Client: A phenylalanine sits beside an isoleucine at this site on the bacterial Holliday junction resolvase RuvC. The target sequence is MNEGTLIAVYPNTTGFGYVILNEKAEILDFGIITIRPAKNEKCIEKIKEVVGYFQPSILILENYENSVKSERIKELIKQIYSCVTEGIKIFEYSREQVKDTFEIFGARNKYEISQKISEIYPELKTKLPNKRKPWEPENYYQGIFDALALVLTHQYLND

My starting minibinder, 63 residues long, is MIDEEKVIKDPDFPKRFRDHKEFLVKVLKKSDDIRDIQQEAEKKLSAREAFEFLRFIRKFRIQ

Folding the sequences together gives this model.
């Protein structure tokens, strides 16, 4: 187990986004895992592969207590808790906690949060989602930024 | 208002900010509004550095 290494996982309708950081808050890896059809068994398999390779000591998730997320995603979260290795500390942050944290930095919506993240981590600028209209689908890379928003919220609140 | 002297004298004061002590003292003296502090810090610091500074000073804000 690598002390100080953390992973954030952001499930969605097509799989999940993830990001891996070391103890110095440097990005070690990130990605979008697309699973067609989106089955929790396959999601767990992929999460275990990433966790097994990087052996993080911390796992960060969004808190879905008051969420309208699908029952499949809620079940996936339960399976992560039961199937991810012992000794990993799991932290959850609500959408409100993420929003409140980024408001300190002048980011008031998902696009502005992603934009601020690309300023903090310039290596992600080429993956920055375009500003989209409410009727447009989410950008392919949005899951990486959503996962990293959880990481930065964790780091701000837990230092 | 954040006590800027306690901030720069804290044993955990990040090494990367040593050359910025006078600047950061001025930033903290200018306003106790965290948004103003963020904006002023970014005038000389990168976005990453400003984030790290705001993380560090969080413990000096009584909430």
């Amino acid at each position: 187990m690598n002390e100080g290494t953390l992973i954030a996982v952001y499930p969605n309708t097509t799989g999940f986004g993830y990001v891996i950081l070391n103890e110095k808050a440097e990005i070690l890896d990130f990605g979008i895992i697309t699973i067609r059809p989106a089955k929790n068994e396959k999601c767990i398999e992929k999460i275990k592969e990433v966790v097994g390779y990087f052996q993080p000591s911390i796992l960060i998730l969004e808190n879905y207590e008051n969420s309208v997320k699908s029952e499949r995603i809620k079940e996936l979260i339960k399976q992560i808790y039961s199937c991810v290795t012992e000794g990993i500390k799991i932290f959850e942050y609500s959408r409100e906690q993420v929003k409140d944290t980024f408001e300190i930095f002048g980011a008031r919506n998902k696009y502005e949060i992603s934009q601020k993240i690309s300023e903090i981590y310039p290596e992600l600028k080429t993956k920055l989602p375009n500003k989209r209209k409410p009727w447009e689908p989410e950008n392919y890379y949005q899951g990486i930024f959503d996962a990293l928003a959880l990481v930065l919220t964790h780091q701000y609140l837990n230092d | 208002m954040i006590d800027e002297e306690k901030v720069i004298k804290d044993p955990d004061f990040p090494k990367r900010f040593r050359d910025h002590k006078e600047f950061l003292v001025k930033v903290l003296k200018k306003s106790d509004d965290i948004r103003d502090i963020q904006q002023e810090a970014e005038k000389k610091l990168s976005a990453r550095e400003a984030f790290e500074f705001l993380r560090f000073i969080r413990k000096f804000r009584i909430q």

How does it meet that phenylalanine?

Consultant: That is target F105, and binder Q38, F51 and L54 rest against it. The binder's fourth helix also meets target I104 and K116, while its fifth runs from target I120 to the chain end around Y156 and D159. Every structure and binding effect here is computed rather than measured. Each round is compared with the baseline, the best design so far.

Client: Would R58L disrupt binding to the target?

Consultant: Yes, binding is predicted to be badly disrupted. Binder R58, on the fifth helix, lies against target Y156 and L157 and hydrogen-bonds to the L157 backbone. Leucine's side chain cannot make that bond, which may matter, but the variant has no reliable bound structure to inspect.

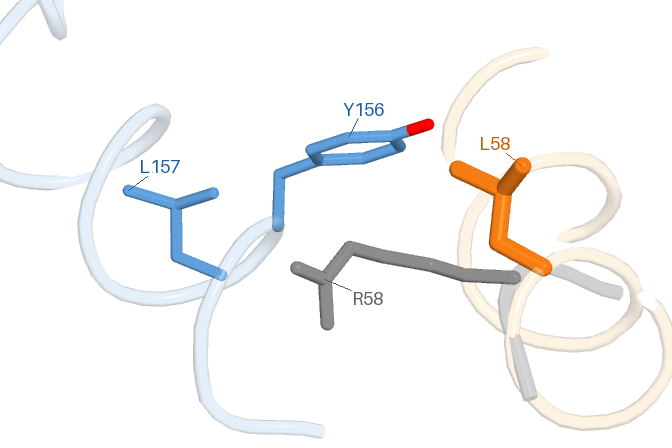
R58L overlaid on the earlier pose near target Y156 and L157, with the old side chain gray, the new one orange and target residues blue. Only one of the repeated predictions is pictured each time, with dashes for its possible hydrogen bonds; some don't hold up in repeat predictions, and the text doesn't count them.

Client: Is A47I+L54R+R58P a stronger binder than the baseline?

Consultant: No, it is predicted to be far weaker. In the baseline, binder A47 touches target E119 and I120, and binder L54 touches target F105. The variant cannot be placed with confidence. Proline could distort the fifth helix, and arginine brings charge to a nonpolar contact, but neither effect is isolated.

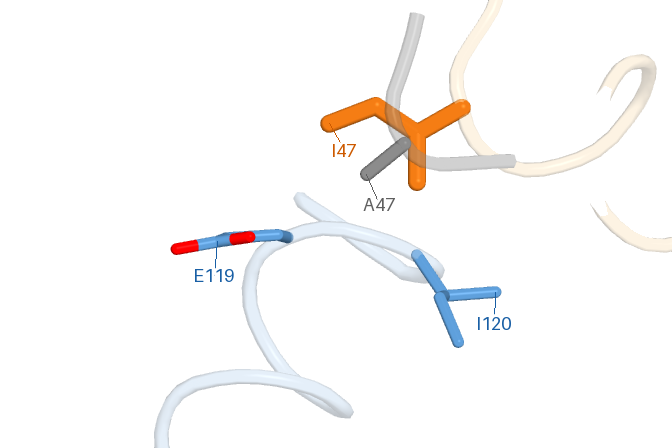
A47I beside target E119 and I120.

Client: Assume R35P is introduced. Is binding predicted to drop?

Consultant: Yes, it is predicted to drop. Binder R35 leans on target I104 and hydrogen-bonds to its backbone. Proline cannot donate that bond and may bend the fourth helix, though how this variant docks is uncertain.

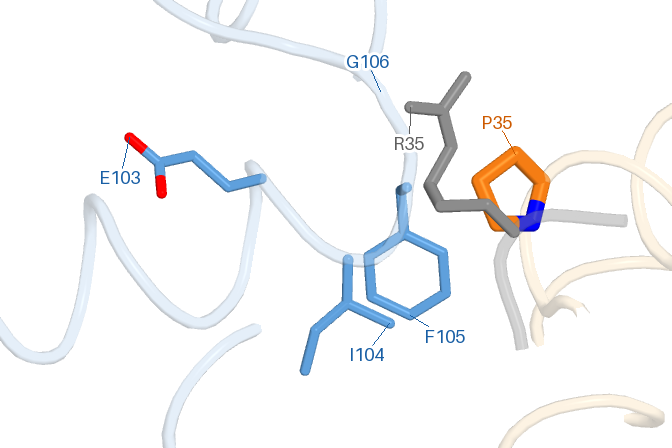
R35P near target E103, I104, F105 and G106.

Client: True or false: R35Q+L54Y+R55V would outperform the baseline.

Consultant: False, it is expected to underperform. Binder R55, on the fifth helix, touches target Y156, hydrogen-bonds to the Q155 backbone and forms a salt bridge with D159. Valine offers neither polar interaction, but with three substitutions and no dependable pose, the cause stays open.

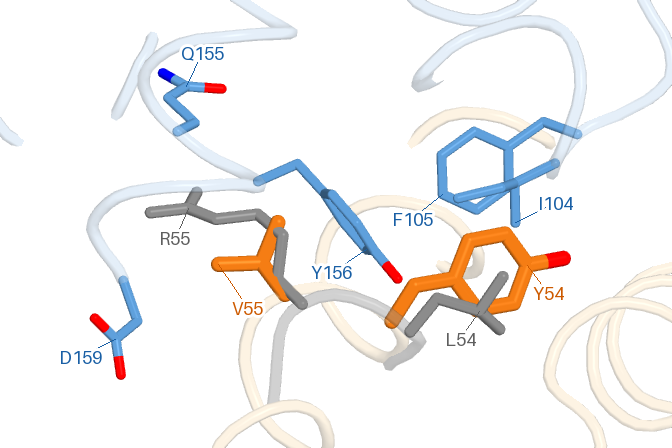
R55V and L54Y with target I104, F105, Q155, Y156 and D159.

Client: Real talk, is R58V bad news for binding?

Consultant: Yes, predicted binding suffers greatly, and no convincing complex emerges. Like leucine, valine cannot replace the hydrogen bond to target L157, suggesting that nonpolar contact alone is insufficient here. The starting design remains the baseline.

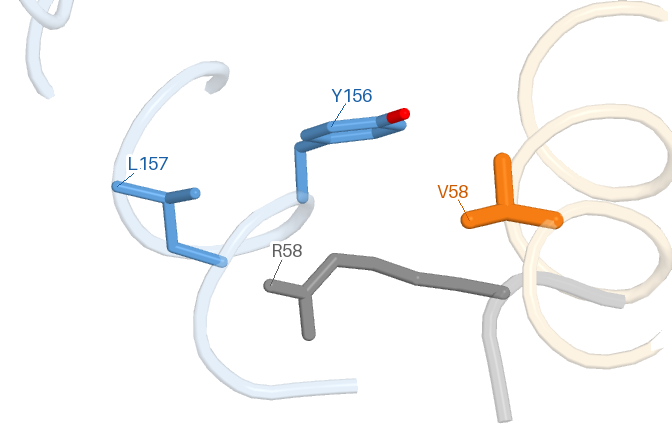
R58V beside target Y156 and L157.

Client: Can you tell me whether Q38N improves or worsens binding?

Consultant: It improves predicted binding and joins the baseline. This fourth-helix residue touches target F105 before and after, while binder R35 loses its hydrogen bond to target I104. The shorter amide may fit more comfortably, but the contacts do not explain the gain.

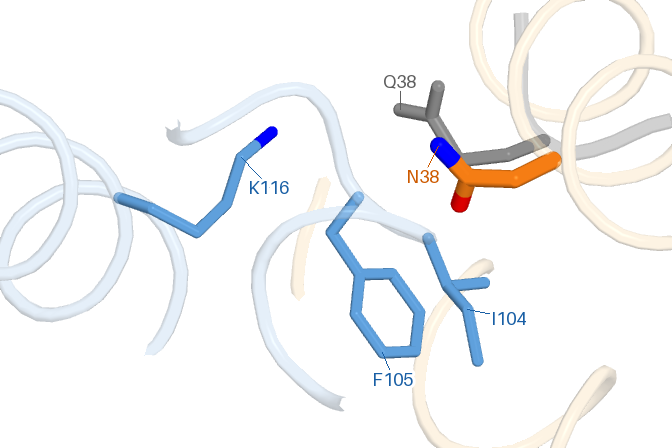
Q38N near target I104, F105 and K116.

Client: Would I34L disrupt binding?

Consultant: No, it enhances modelled binding and is carried forward too. Both side chains rest on target I104 from the fourth helix. Leucine branches farther from the backbone, so it may offer the same hydrophobic bulk in a more suitable shape.

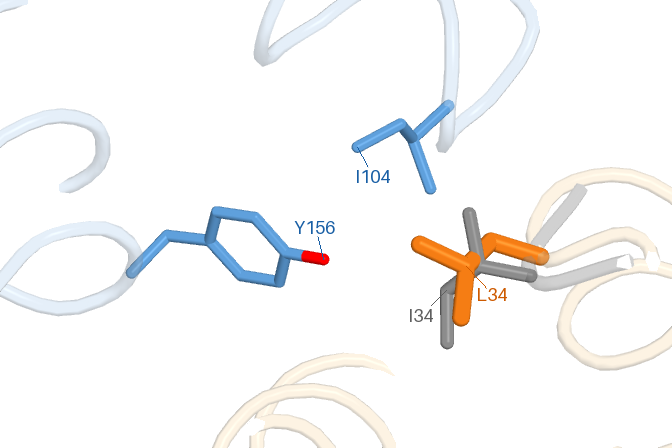
I34L with target I104 and Y156.

Client: Is R35K+E42M+A47Q a stronger binder than the baseline?

Consultant: No, it is computed to be much weaker. Binder K35 settles against target E103 and I104, and binder Q47 gains a hydrogen bond to target K116. However, the salt bridge from E42, on the binder's fourth helix, to K116 disappears, as does binder R48's hydrogen bond to the target K24 backbone. Those losses plausibly outweigh the additions.

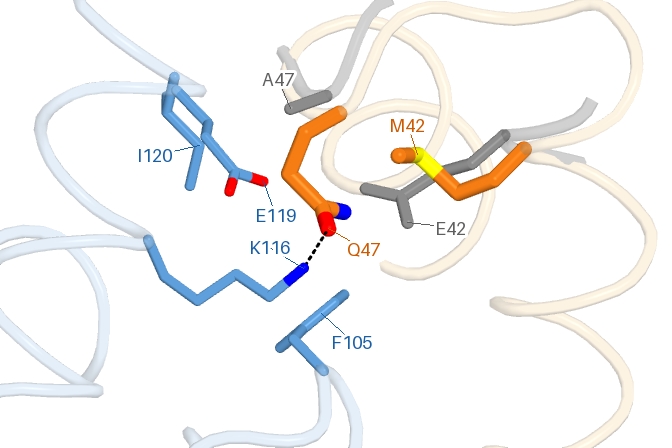
A47Q and E42M near target F105, K116, E119 and I120.

Client: Suppose L54M+R58N+K59R goes in. Is binding predicted to drop?

Consultant: No, it is predicted to rise, and all three enter the baseline. Binder M54 keeps the contact with target F105. Binder R58 by now only rests against target Y156 and L157, whereas N58 hydrogen-bonds to both the backbone and side chain of Y156. Binder K59 has no lasting contact, but R59 forms a salt bridge with target D159, as does R16 from the binder's second helix. This polar network probably helps, though no single substitution can take the credit.

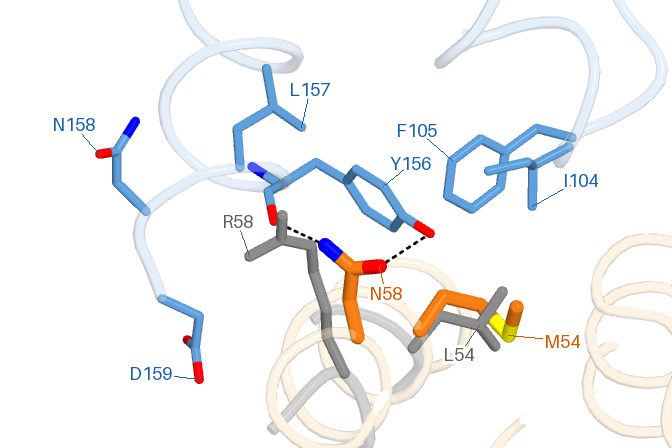
R58N and L54M with target I104, F105 and Y156 through D159.

Client: True or false: E42N+M54A+F56D would outperform that baseline.

Consultant: False, it is predicted to fall far short. Binder N42 loses the bridge to target K116, and binder A54 offers target F105 less surface. Binder F56 only grazes target D159, and an aspartate there might repel it. Binder R16 also lets go of D159, and binder F51 of target Q155 and Y156, so the damage looks widespread.

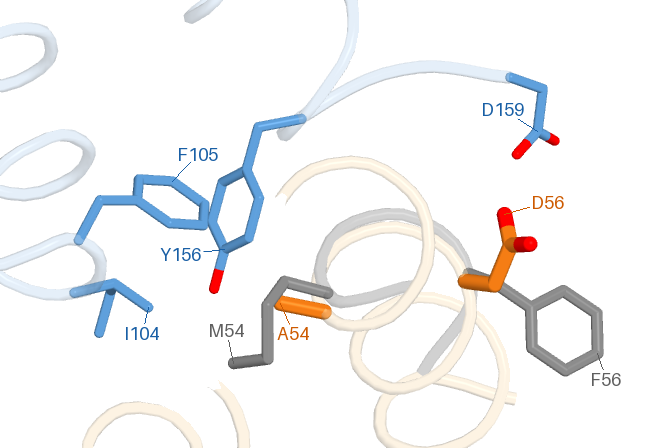
M54A and F56D near target I104, F105, Y156 and D159.

Client: Frankly, is R48W+M54Y+R55F bad news?

Consultant: Yes, expected binding suffers severely, with no trustworthy pose. Binder R48, on the fifth helix, hydrogen-bonds to the backbones of target K24 and A25 and lies against I120 and Y121. The new rings are unlikely to reproduce those bonds or binder R55's salt bridge, and they may crowd the interface.

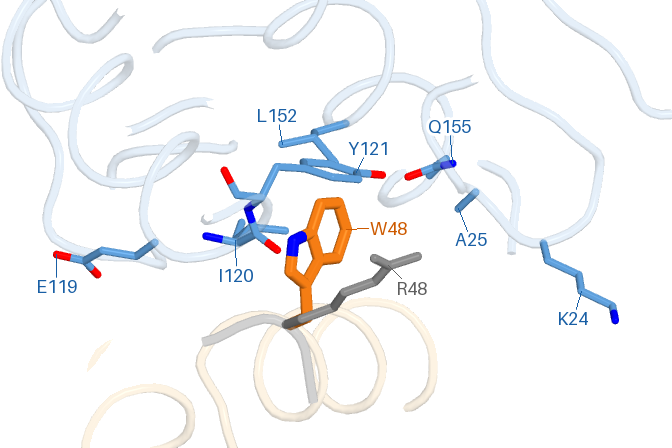
R48W overlaid on the earlier pose, with target residues including K24, A25, I120 and Y121.

Client: Does R35I improve or worsen binding?

Consultant: Neither, it looks neutral in the prediction, so R35 stays. The binder trades a hydrogen bond, now to the target E103 backbone, for contact with target I104. The two seem to be worth about the same.

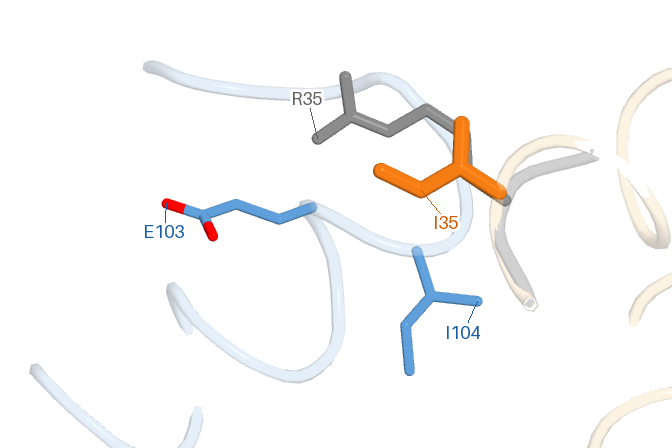
R35I beside target E103 and I104.

Client: Would K29R disrupt binding?

Consultant: No, computed binding looks undisturbed, and the baseline stands. Neither side chain holds on to the target from the binder's third helix. Binder R35 comes near the similarly charged target R108, at no apparent cost.

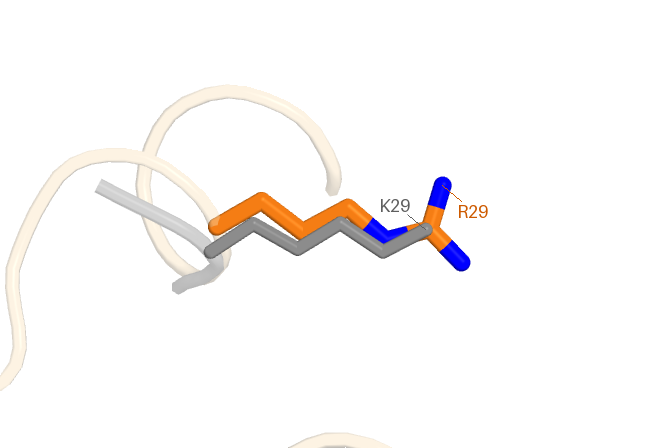
K29R, with no target residue close enough to draw.

Client: Is A47M+N58S+R61W stronger than the baseline?

Consultant: No, it is predicted to be far weaker. Binder M47 still touches target E119 and I120, but binder S58 meets target Y156 without asparagine's hydrogen bonds. In a binder loop, W61 loses arginine's faint contact with Y156. Binder R16's bridge to target D159 goes too. The thinner polar network is a plausible cause.

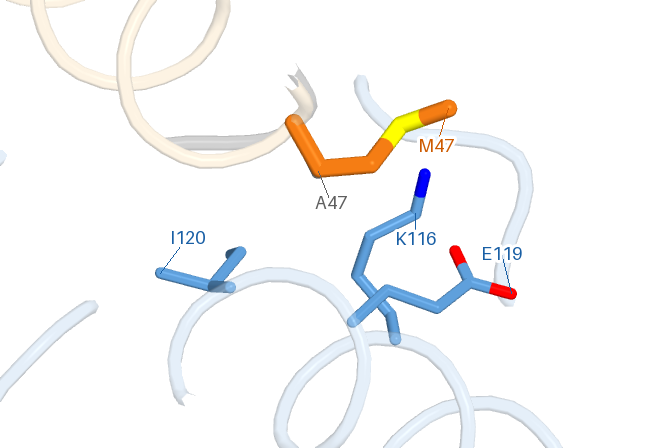
A47M near target K116, E119 and I120.

Client: Assume R48A+R55K+F56L is introduced. Is binding predicted to drop?

Consultant: Yes, a drop is predicted. Binder A48 retains only its contact with target I120. Binder K55 stays against target Q155, Y156 and D159 but makes neither the hydrogen bond nor the salt bridge, hinting that positive charge alone is not enough. Binder L56 still just brushes D159, and binder R16's bridge is lost.

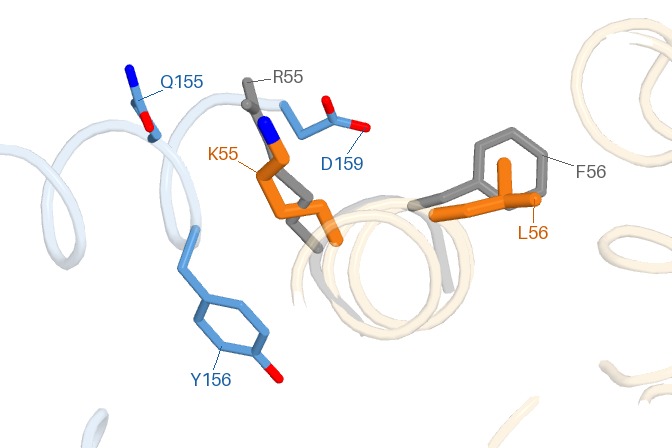
R55K and F56L with target Q155, Y156 and D159.

Client: True or false: E22G would outperform the baseline.

Consultant: False, it is expected to underperform. Position 22, on the binder's third helix, has no stable target contact either way, yet binder R16 loses its bridge to target D159. Glycine may loosen the helix and so disturb the interface indirectly.

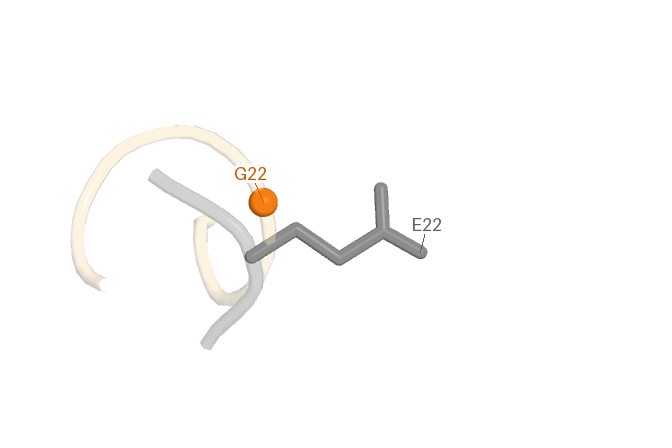
E22G, with no target residue near enough to show.

Client: Which design comes out best overall?

Consultant: I34L+Q38N+L54M+R58N+K59R, which has a confidently modelled interface and is predicted to bind far better than the start. Its sequence is MIDEEKVIKDPDFPKRFRDHKEFLVKVLKKSDDLRDINQEAEKKLSAREAFEFMRFINRFRIQ

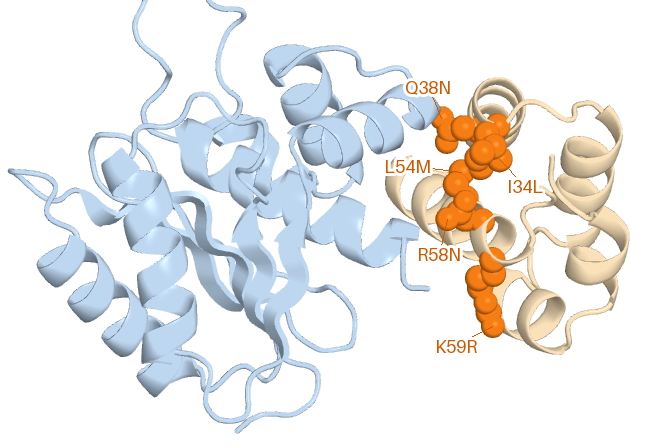
The final complex, with the target pale blue, the binder pale orange and side chains that differ from the start as orange spheres.

Client: What does this target want from a binder?

Consultant: The predictions favor a closely fitted, largely nonpolar core. Binder L34 covers target I104, and binder N38, F51 and M54 gather around target F105. Only L34 and N38 show gains as single substitutions. F51 also reaches target I120, L152 and Y156, but is never varied.

Around that core, they favor specific polar partners: binder E42 for target K116, R48 for the target K24 and A25 backbones, N58 for target Y156, and R16, R55 and R59 for target D159. Small A47 stays against target E119 and I120. Most of this evidence comes from combined substitutions, so individual contributions are uncertain. Binder position 35 accepts arginine or isoleucine.

They argue against leucine or valine at binder position 58, proline or glycine at the helical positions tried, and combinations that strip away the polar contacts of binder E42, R48 or R55.